# A minibinder against a DUF4440 domain-containing protein

The target was a DUF4440 domain-containing protein from Ruminococcus.

Target sequence: MLWREQKTNGMIYPESSEESAVLKAFETMQQAMIDKDMDTLDKVIKAGTIFTHMSGKQQTKAEYFAEIKNGTLNYYGYHIADLFISVDEDHAVLTCTTTLDANVYGFSGSWDLHTNAYFEKTNGEWIYCNNQER

Starting binder sequence: QSEAERNERPLQTIRRRQREAERARRENPSASDLDMFEDFYAIVKHYLEQLERQPGNTPAKRKFIRQIRRLLRKLKRTLRAFRREIERLERRRQ

Modelled complex:
Amino acid sequence: MLWREQKTNGMIYPESSEESAVLKAFETMQQAMIDKDMDTLDKVIKAGTIFTHMSGKQQTKAEYFAEIKNGTLNYYGYHIADLFISVDEDHAVLTCTTTLDANVYGFSGSWDLHTNAYFEKTNGEWIYCNNQER
Amino acid sequence: QSEAERNERPLQTIRRRQREAERARRENPSASDLDMFEDFYAIVKHYLEQLERQPGNTPAKRKFIRQIRRLLRKLKRTLRAFRREIERLERRRQ
Repeated sequence: MLWREQKTNGMIYPESSEESAVLKAFETMQQAMIDKDMDTLDKVIKAGTIFTHMSGKQQTKAEYFAEIKNGTLNYYGYHIADLFISVDEDHAVLTCTTTLDANVYGFSGSWDLHTNAYFEKTNGEWIYCNNQER
Repeated sequence: QSEAERNERPLQTIRRRQREAERARRENPSASDLDMFEDFYAIVKHYLEQLERQPGNTPAKRKFIRQIRRLLRKLKRTLRAFRREIERLERRRQ
């Protein structure tokens, strides 16, 4: 069965149930971006999260969501390579190369992004957040 | 569809955005528009850098890279002028 092969090419496979849950949270986020499922996206991203654009511009969660909703940002697919996940109690870091197929500001292309994604476990769910010093 | 034909749509998009940036700078400059055009510049620049790293260097690809570079230089000049105008307007409001 090969339907997931593209998501695992060049990656270190999750080794625990918590690592699998973090990966699932990340993939849920990517798919919600593709589907423009704003309710799901809102649930998997912590309030107050700040997104840093390639230009260095920072956007609030609401500003980022508005760009997805209004068609400024459009995502069509993703691919994960070189995956590494580290879980420490209720905090996790996911690093990978994320290839996004997108139309961004009217320009269609495919971008390889160096991803450092931070998660915290809240009420049994892994939620995307900014890097936090403990 | 040939490689050159596939490359034309991205080029048309970059040209359109550059013309839009020039118009916005001249007619109704705003910080939010500048931010949007700088974001566009950044995503095209990233795309170009990836394209330059990929194997396979056909004549069509080399031409495409040259065309993107030329358009990005033109856009960058426009954005520098745009930023100067925004800064000028902000100083007058102080």

All structures and binding effects described here were predicted by computation, not measured in a laboratory.

## The target's Tyr105 and Phe107

With Phe40Asn in the binder, predicted binding came out much weaker than for the starting design, which remained the running best. Phe40, on helix 2, had rested against the target's Tyr105 and Phe107, and the variant could not be placed reliably. A small polar amide was probably a poor partner for those rings.

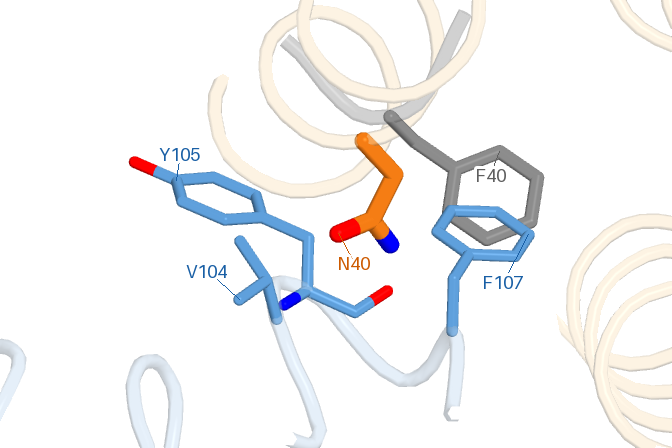
Phe40Asn near target Val104, Tyr105 and Phe107, with the old side chain in gray, the new one in orange and target residues in blue. In every panel, a dashed line is a polar contact in that particular model; the description keeps to bonds found in a majority of the models.

The next step combined Asp39Met, Phe40Met and Tyr47Val on helix 2, and predicted binding worsened sharply. Asp39 had hydrogen-bonded to the target's His53, Ser55 and Tyr105 and formed a salt bridge with its Lys57, while both aromatic residues had touched its Phe107. No dependable pose emerged, and the polar and aromatic losses could not be separated.

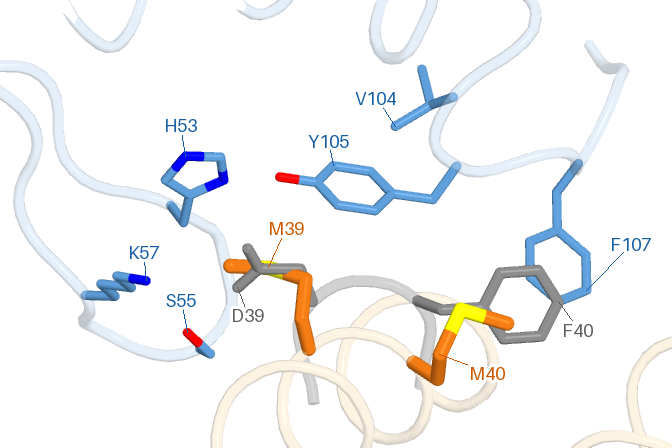
Asp39Met and Phe40Met near target His53, Ser55, Lys57, Tyr105 and Phe107.

Owing to Arg17Gln, Asp39Pro and Tyr47Asn, the modelled complex weakened greatly and had no clear arrangement. Arg17, on helix 1, had hydrogen-bonded to the backbone of target Tyr105, and Tyr47 had covered target Phe107 and Gly109. Proline may also have distorted helix 2, though its effect was not isolated.

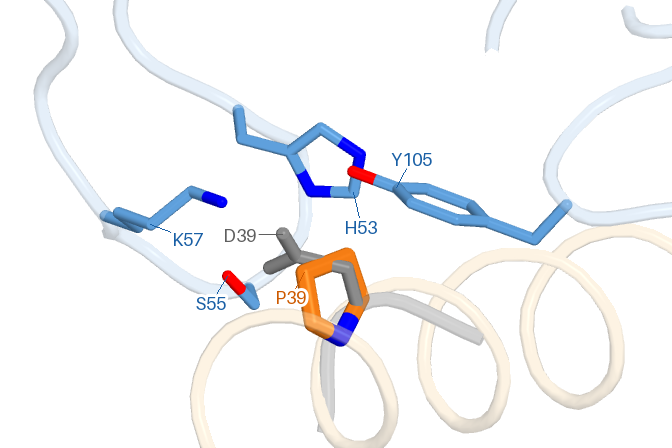
Asp39Pro, laid onto the earlier design's pose, near target His53, Ser55, Lys57 and Tyr105.

When the binder underwent Ile14Leu and Met36Asn, its complex was predicted to form far less readily. On helix 1, Leu14 only grazed target Phe107, where isoleucine had packed. On helix 2, Asn36 gave up methionine's contact with target Tyr105, and the binder's Arg17 and Asp39 also lost interactions with that residue.

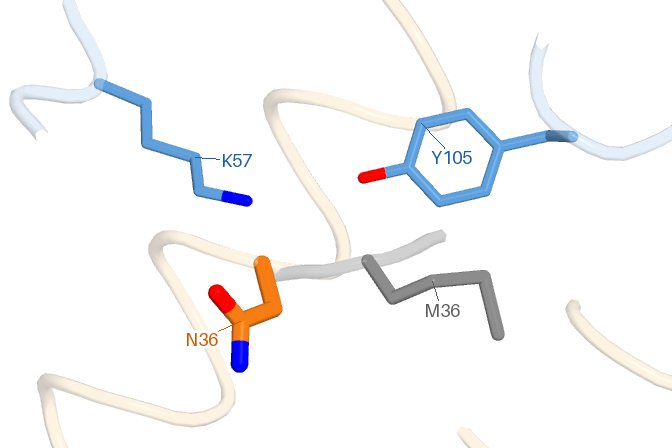
Met36Asn near target Lys57 and Tyr105.

With Pro10Phe and Thr13Val, computed binding came out far below the running best. Both original helix 1 residues had lain against target Phe107, and Thr13 also against target Gly106. A bulky ring at position 10 may have crowded this patch, but there was no trustworthy pose to confirm it.

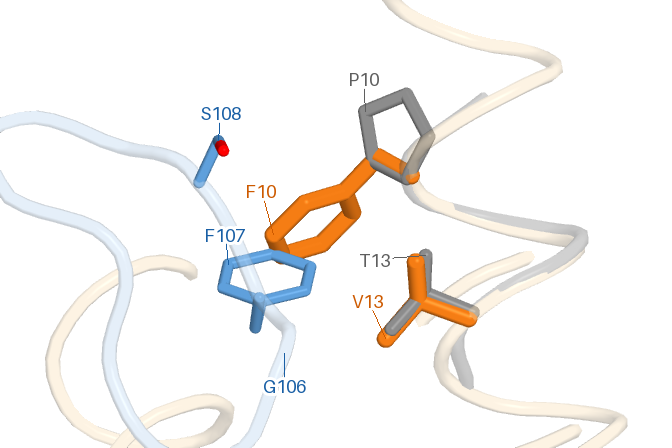
Pro10Phe and Thr13Val, laid onto the earlier design's pose, near target Gly106, Phe107 and Ser108.

Met36Asn was then examined alone, and predicted binding worsened greatly. The shorter, polar side chain only brushed the target's Lys57 and Tyr105, and the binder's Arg17 again lost its backbone hydrogen bond. In this design, methionine seemed to help seat the binder against target Tyr105.

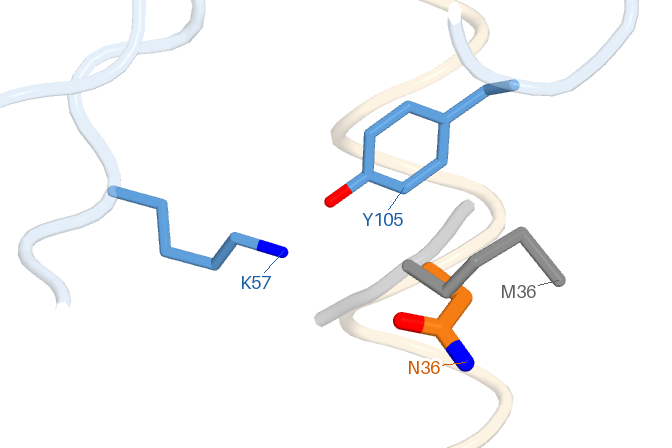
Met36Asn beside target Lys57 and Tyr105.

## Around the target's Met54 and Trp111

Owing to Arg17Leu, Glu38Lys and Asp39Glu, the predicted complex weakened severely. The step removed Arg17's hydrogen-bonding group, reversed a charge at the fringe of the interface near target Ser55, and lengthened the acid paired with target Lys57. Without a credible pose, the cause stayed unresolved.

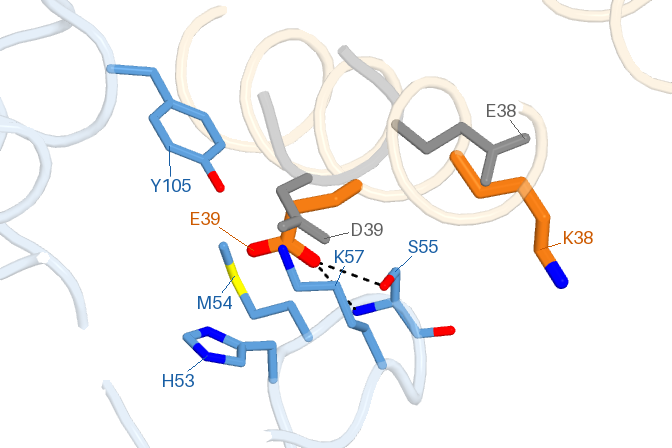
Glu38Lys and Asp39Glu near target His53, Met54, Ser55, Lys57 and Tyr105.

When the binder took on Arg17Phe, Ile43Tyr and Gln50Ala, the complex was expected to form much less readily. On helix 2, Ile43 had nestled among the target's Met54, Val104 and Trp111, and Gln50 had hydrogen-bonded to the target backbone at Ser110 and Asp112. Neither Phe17 nor Ala50 could supply side-chain hydrogen bonds, but the variant's placement was too uncertain to assign blame.

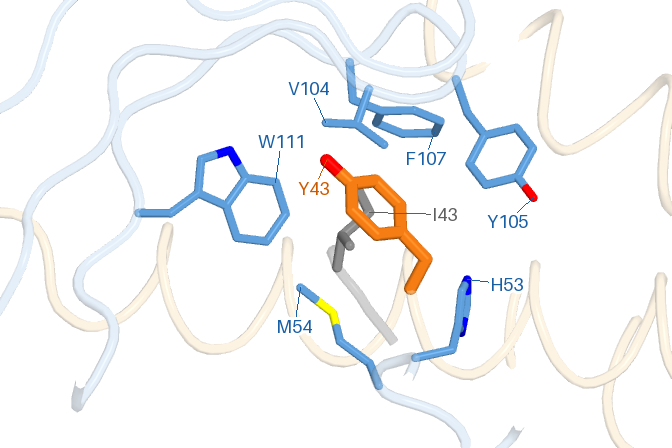
Ile43Tyr among target Met54, Val104, Phe107 and Trp111.

With Arg16Lys and Gln50Met, modelled binding came out much weaker than for the running best. Position 16, on helix 1, made no lasting target contact in either form. Met50 still touched target Trp111 but lacked glutamine's backbone hydrogen bonds, and those from the binder's Ile43 and His46 to the same strand vanished too. This suggested that Gln50 helped hold helix 2 along the strand.

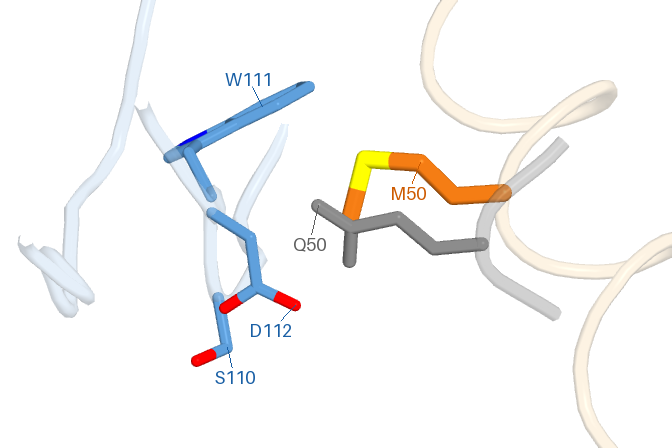
Gln50Met near target Ser110, Trp111 and Asp112.

The following step paired Asp39Glu with His46Leu on helix 2, and predicted binding improved. Glu39 kept a hydrogen bond to target Ser55 and packing against target Lys57 and Tyr105, but lost aspartate's other polar contacts. Leu46 stayed against target Met54 and gave up histidine's contacts with target Trp111 and Asp112. Leucine may have suited the nonpolar methionine, although the contacts alone did not explain the gain. Both substitutions entered the running best.

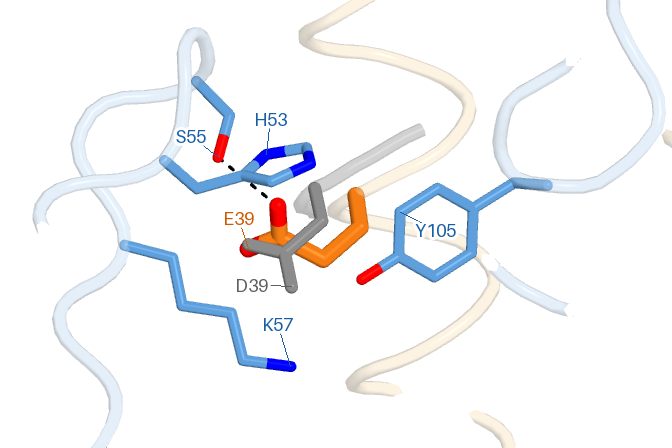
Asp39Glu near target His53, Ser55, Lys57 and Tyr105.

## Both helices along the target's Val104 to Leu113

Owing to Pro10Arg, the modelled complex strengthened, and the substitution was carried forward. Arg10 preserved the contact with target Phe107 and added a hydrogen bond to the backbone of target Ser108, while the binder's Thr13 gained one to target Gly106. The long hydrogen-bond donor probably secured helix 1, outweighing the loss of the bond between binder Gln50 and target Ser110.

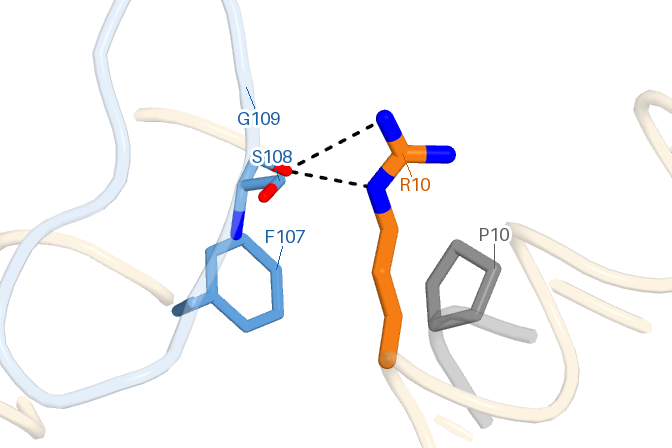
Pro10Arg near target Phe107, Ser108 and Gly109.

When the binder underwent Ala42Arg and Ile43Thr, its complex was predicted to form less readily, and neither was kept. Both helix 2 positions lost touch with target Met54, as did the binder's Glu39. Arg42 still reached target Ser55, and Thr43 target Val104 and Trp111, so poorer nonpolar cover for Met54 was a plausible cause.

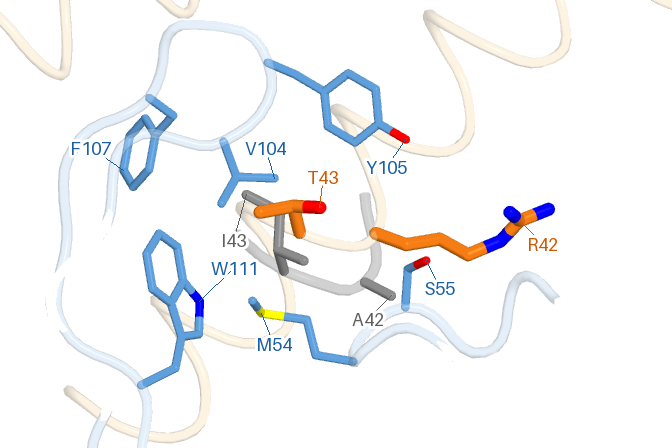
Ala42Arg and Ile43Thr near target Met54, Ser55, Val104 and Trp111.

With Met36Asn on the updated binder, predicted binding came out weaker than for the running best. Asn36 did pack against target Tyr105 this time, but the binder's Thr13 and Arg17 lost their hydrogen bonds to that loop. The penalty was smaller than in the starting design, suggesting that it depended on the surrounding residues.

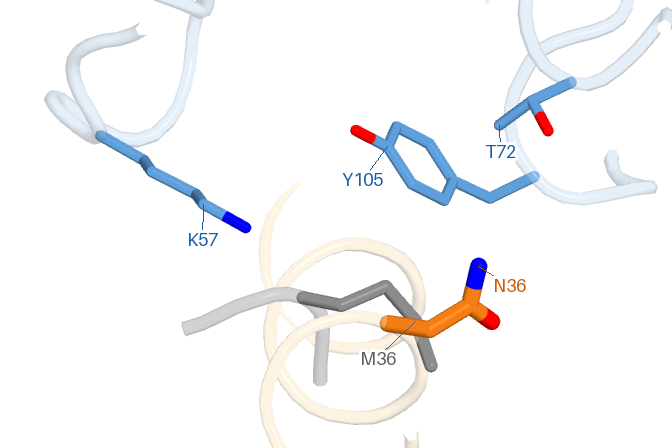
Met36Asn near target Lys57, Thr72 and Tyr105.

Met36Asn was next combined with Tyr47Phe, and predicted binding held, leaving the running best unchanged. Asn36 touched target Tyr105 and now hydrogen-bonded to target Lys57. Phe47 stayed on the target's Phe107 and Gly109 but left its Trp111, while the binder's Gln50 regained contacts with target Ser110 and Trp111. These gains may have offset the loss of binder Arg17's hydrogen bond.

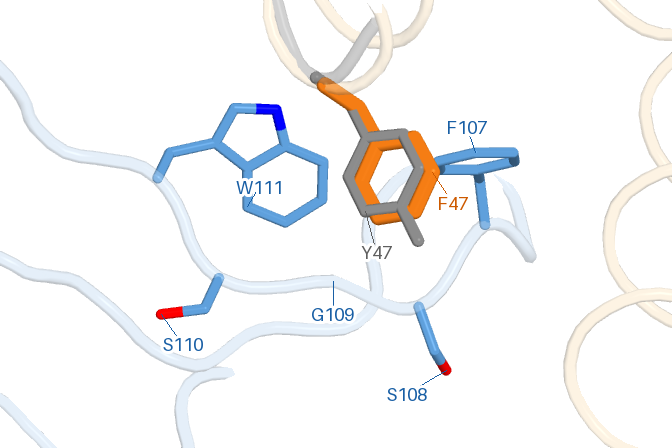
Tyr47Phe near target Phe107, Gly109, Ser110 and Trp111.

Owing to Thr13Val, Met36Asn and Ile43Trp together, the computed complex strengthened, and all three joined the running best. Val13 remained against target Gly106 and Phe107 without threonine's hydrogen bond, and Asn36 again bonded to target Lys57. Trp43 retained the target's Met54, Val104 and Trp111 as neighbours and reached its Leu113 in place of Phe107. The larger ring plausibly filled this hydrophobic patch better, but no variant tested it alone.

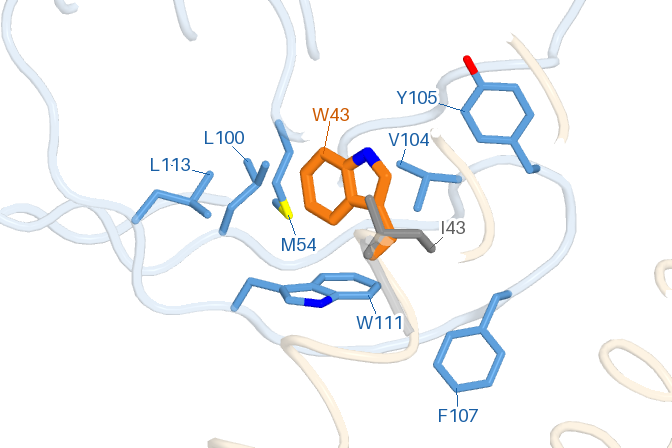
Ile43Trp among target Met54, Leu100, Val104, Trp111 and Leu113.

## The rim around the target's Tyr105 and Phe107

When the binder underwent Arg17Ala, its complex was predicted to form about as readily, and the running best stood. By then Arg17 only leaned on target Tyr105, without a hydrogen bond. Alanine made no persistent contact, and binder Gln50 slipped from target Ser110 and Trp111, apparently at little cost.

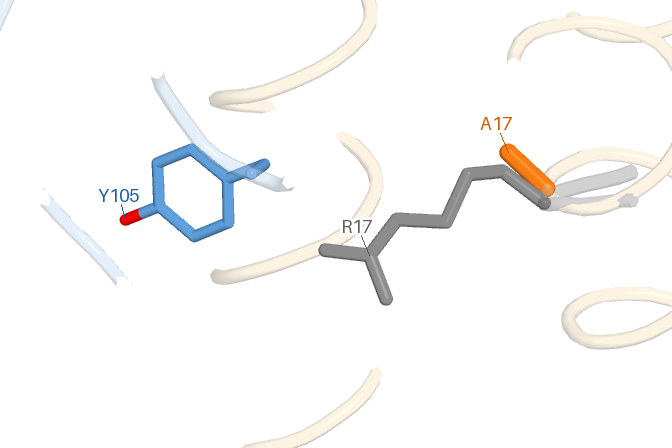
Arg17Ala near target Tyr105.

With Val44Phe, predicted binding came out far weaker than for the running best. Both side chains met target Phe107 from helix 2, and the binder's Asn36 lost its packing against target Tyr105. That small change hardly explained so large a drop, though the bigger ring may have strained a tight space.

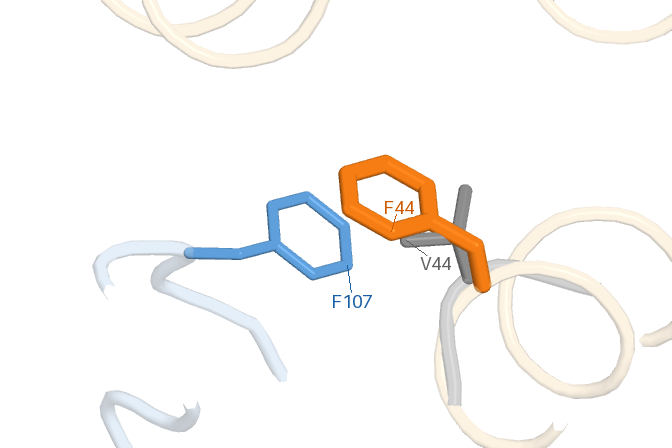
Val44Phe near target Phe107.

Another step brought together Ser2Thr, Arg17Ala and Tyr47Phe, and predicted binding held, so the running best stayed. Position 2, in a loop, had no stable target contact before or after, and Ala17 again let go of target Tyr105. Phe47 matched tyrosine's contacts with target Phe107, Gly109 and Trp111, suggesting that the hydroxyl was dispensable.

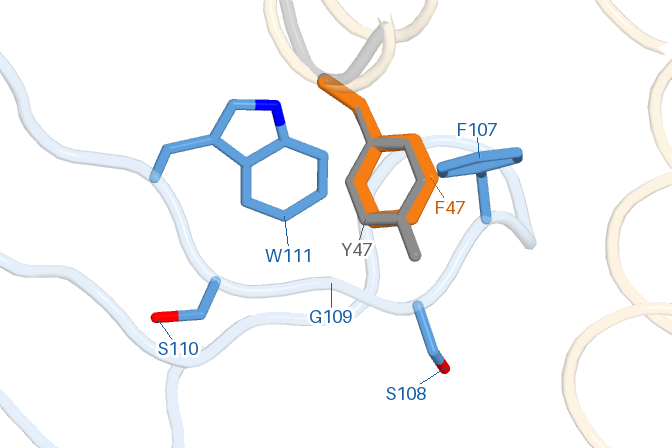
Tyr47Phe beside target Phe107, Gly109 and Trp111.

After Ile14Phe and Tyr47Phe, the modelled complex stayed about as strong as before, and neither was adopted. Phe14 lost isoleucine's contact with target Phe107, but the binder's Phe40 picked up that ring, perhaps compensating. Phe47 again kept tyrosine's packing.

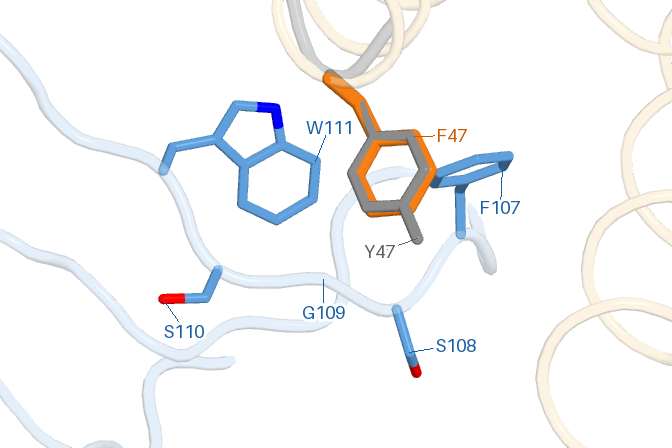
Tyr47Phe alongside target residues Phe107 to Trp111.

## The whole interface

The overall best design carried Pro10Arg, Thr13Val, Met36Asn, Asp39Glu, Ile43Trp and His46Leu. It was predicted to bind far better than the starting design, with a confidently modelled interface.

Final binder sequence: QSEAERNERRLQVIRRRQREAERARRENPSASDLDNFEEFYAWVKLYLEQLERQPGNTPAKRKFIRQIRRLLRKLKRTLRAFRREIERLERRRQ

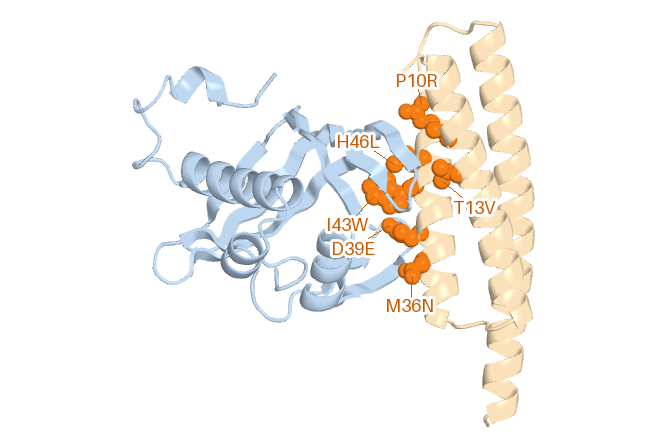
The final complex, with the target in pale blue, the binder in pale orange and side chains that differ from the start as orange spheres.

The predictions favored a nonpolar face on helix 2. The binder's Ala42, Trp43 and Leu46 surrounded target Met54, with Trp43 extending to target Val104, Trp111 and Leu113. Target Tyr105 and Phe107 were best served by phenylalanine at binder position 40, compact valine at 44 and an aromatic ring at 47, either tyrosine or phenylalanine.

Around that face, they favored polar side chains able to reach the target backbone: binder Arg10 to target Ser108, binder Glu39 to target Met54 and Ser55, and binder Gln50 to target Ser110 and Asp112. Binder positions 14 and 17 tolerated the changes tried in the best design. Position 36 depended on context, since asparagine hurt alone but was accepted in combinations where it bonded to target Lys57.

The predictions weighed most directly against a small polar residue at binder position 40 and a bulky ring at 44. Less certainly, because the substitutions came in groups, they also disfavored charged or polar residues at 42 and 43 and the loss of the amide at 50.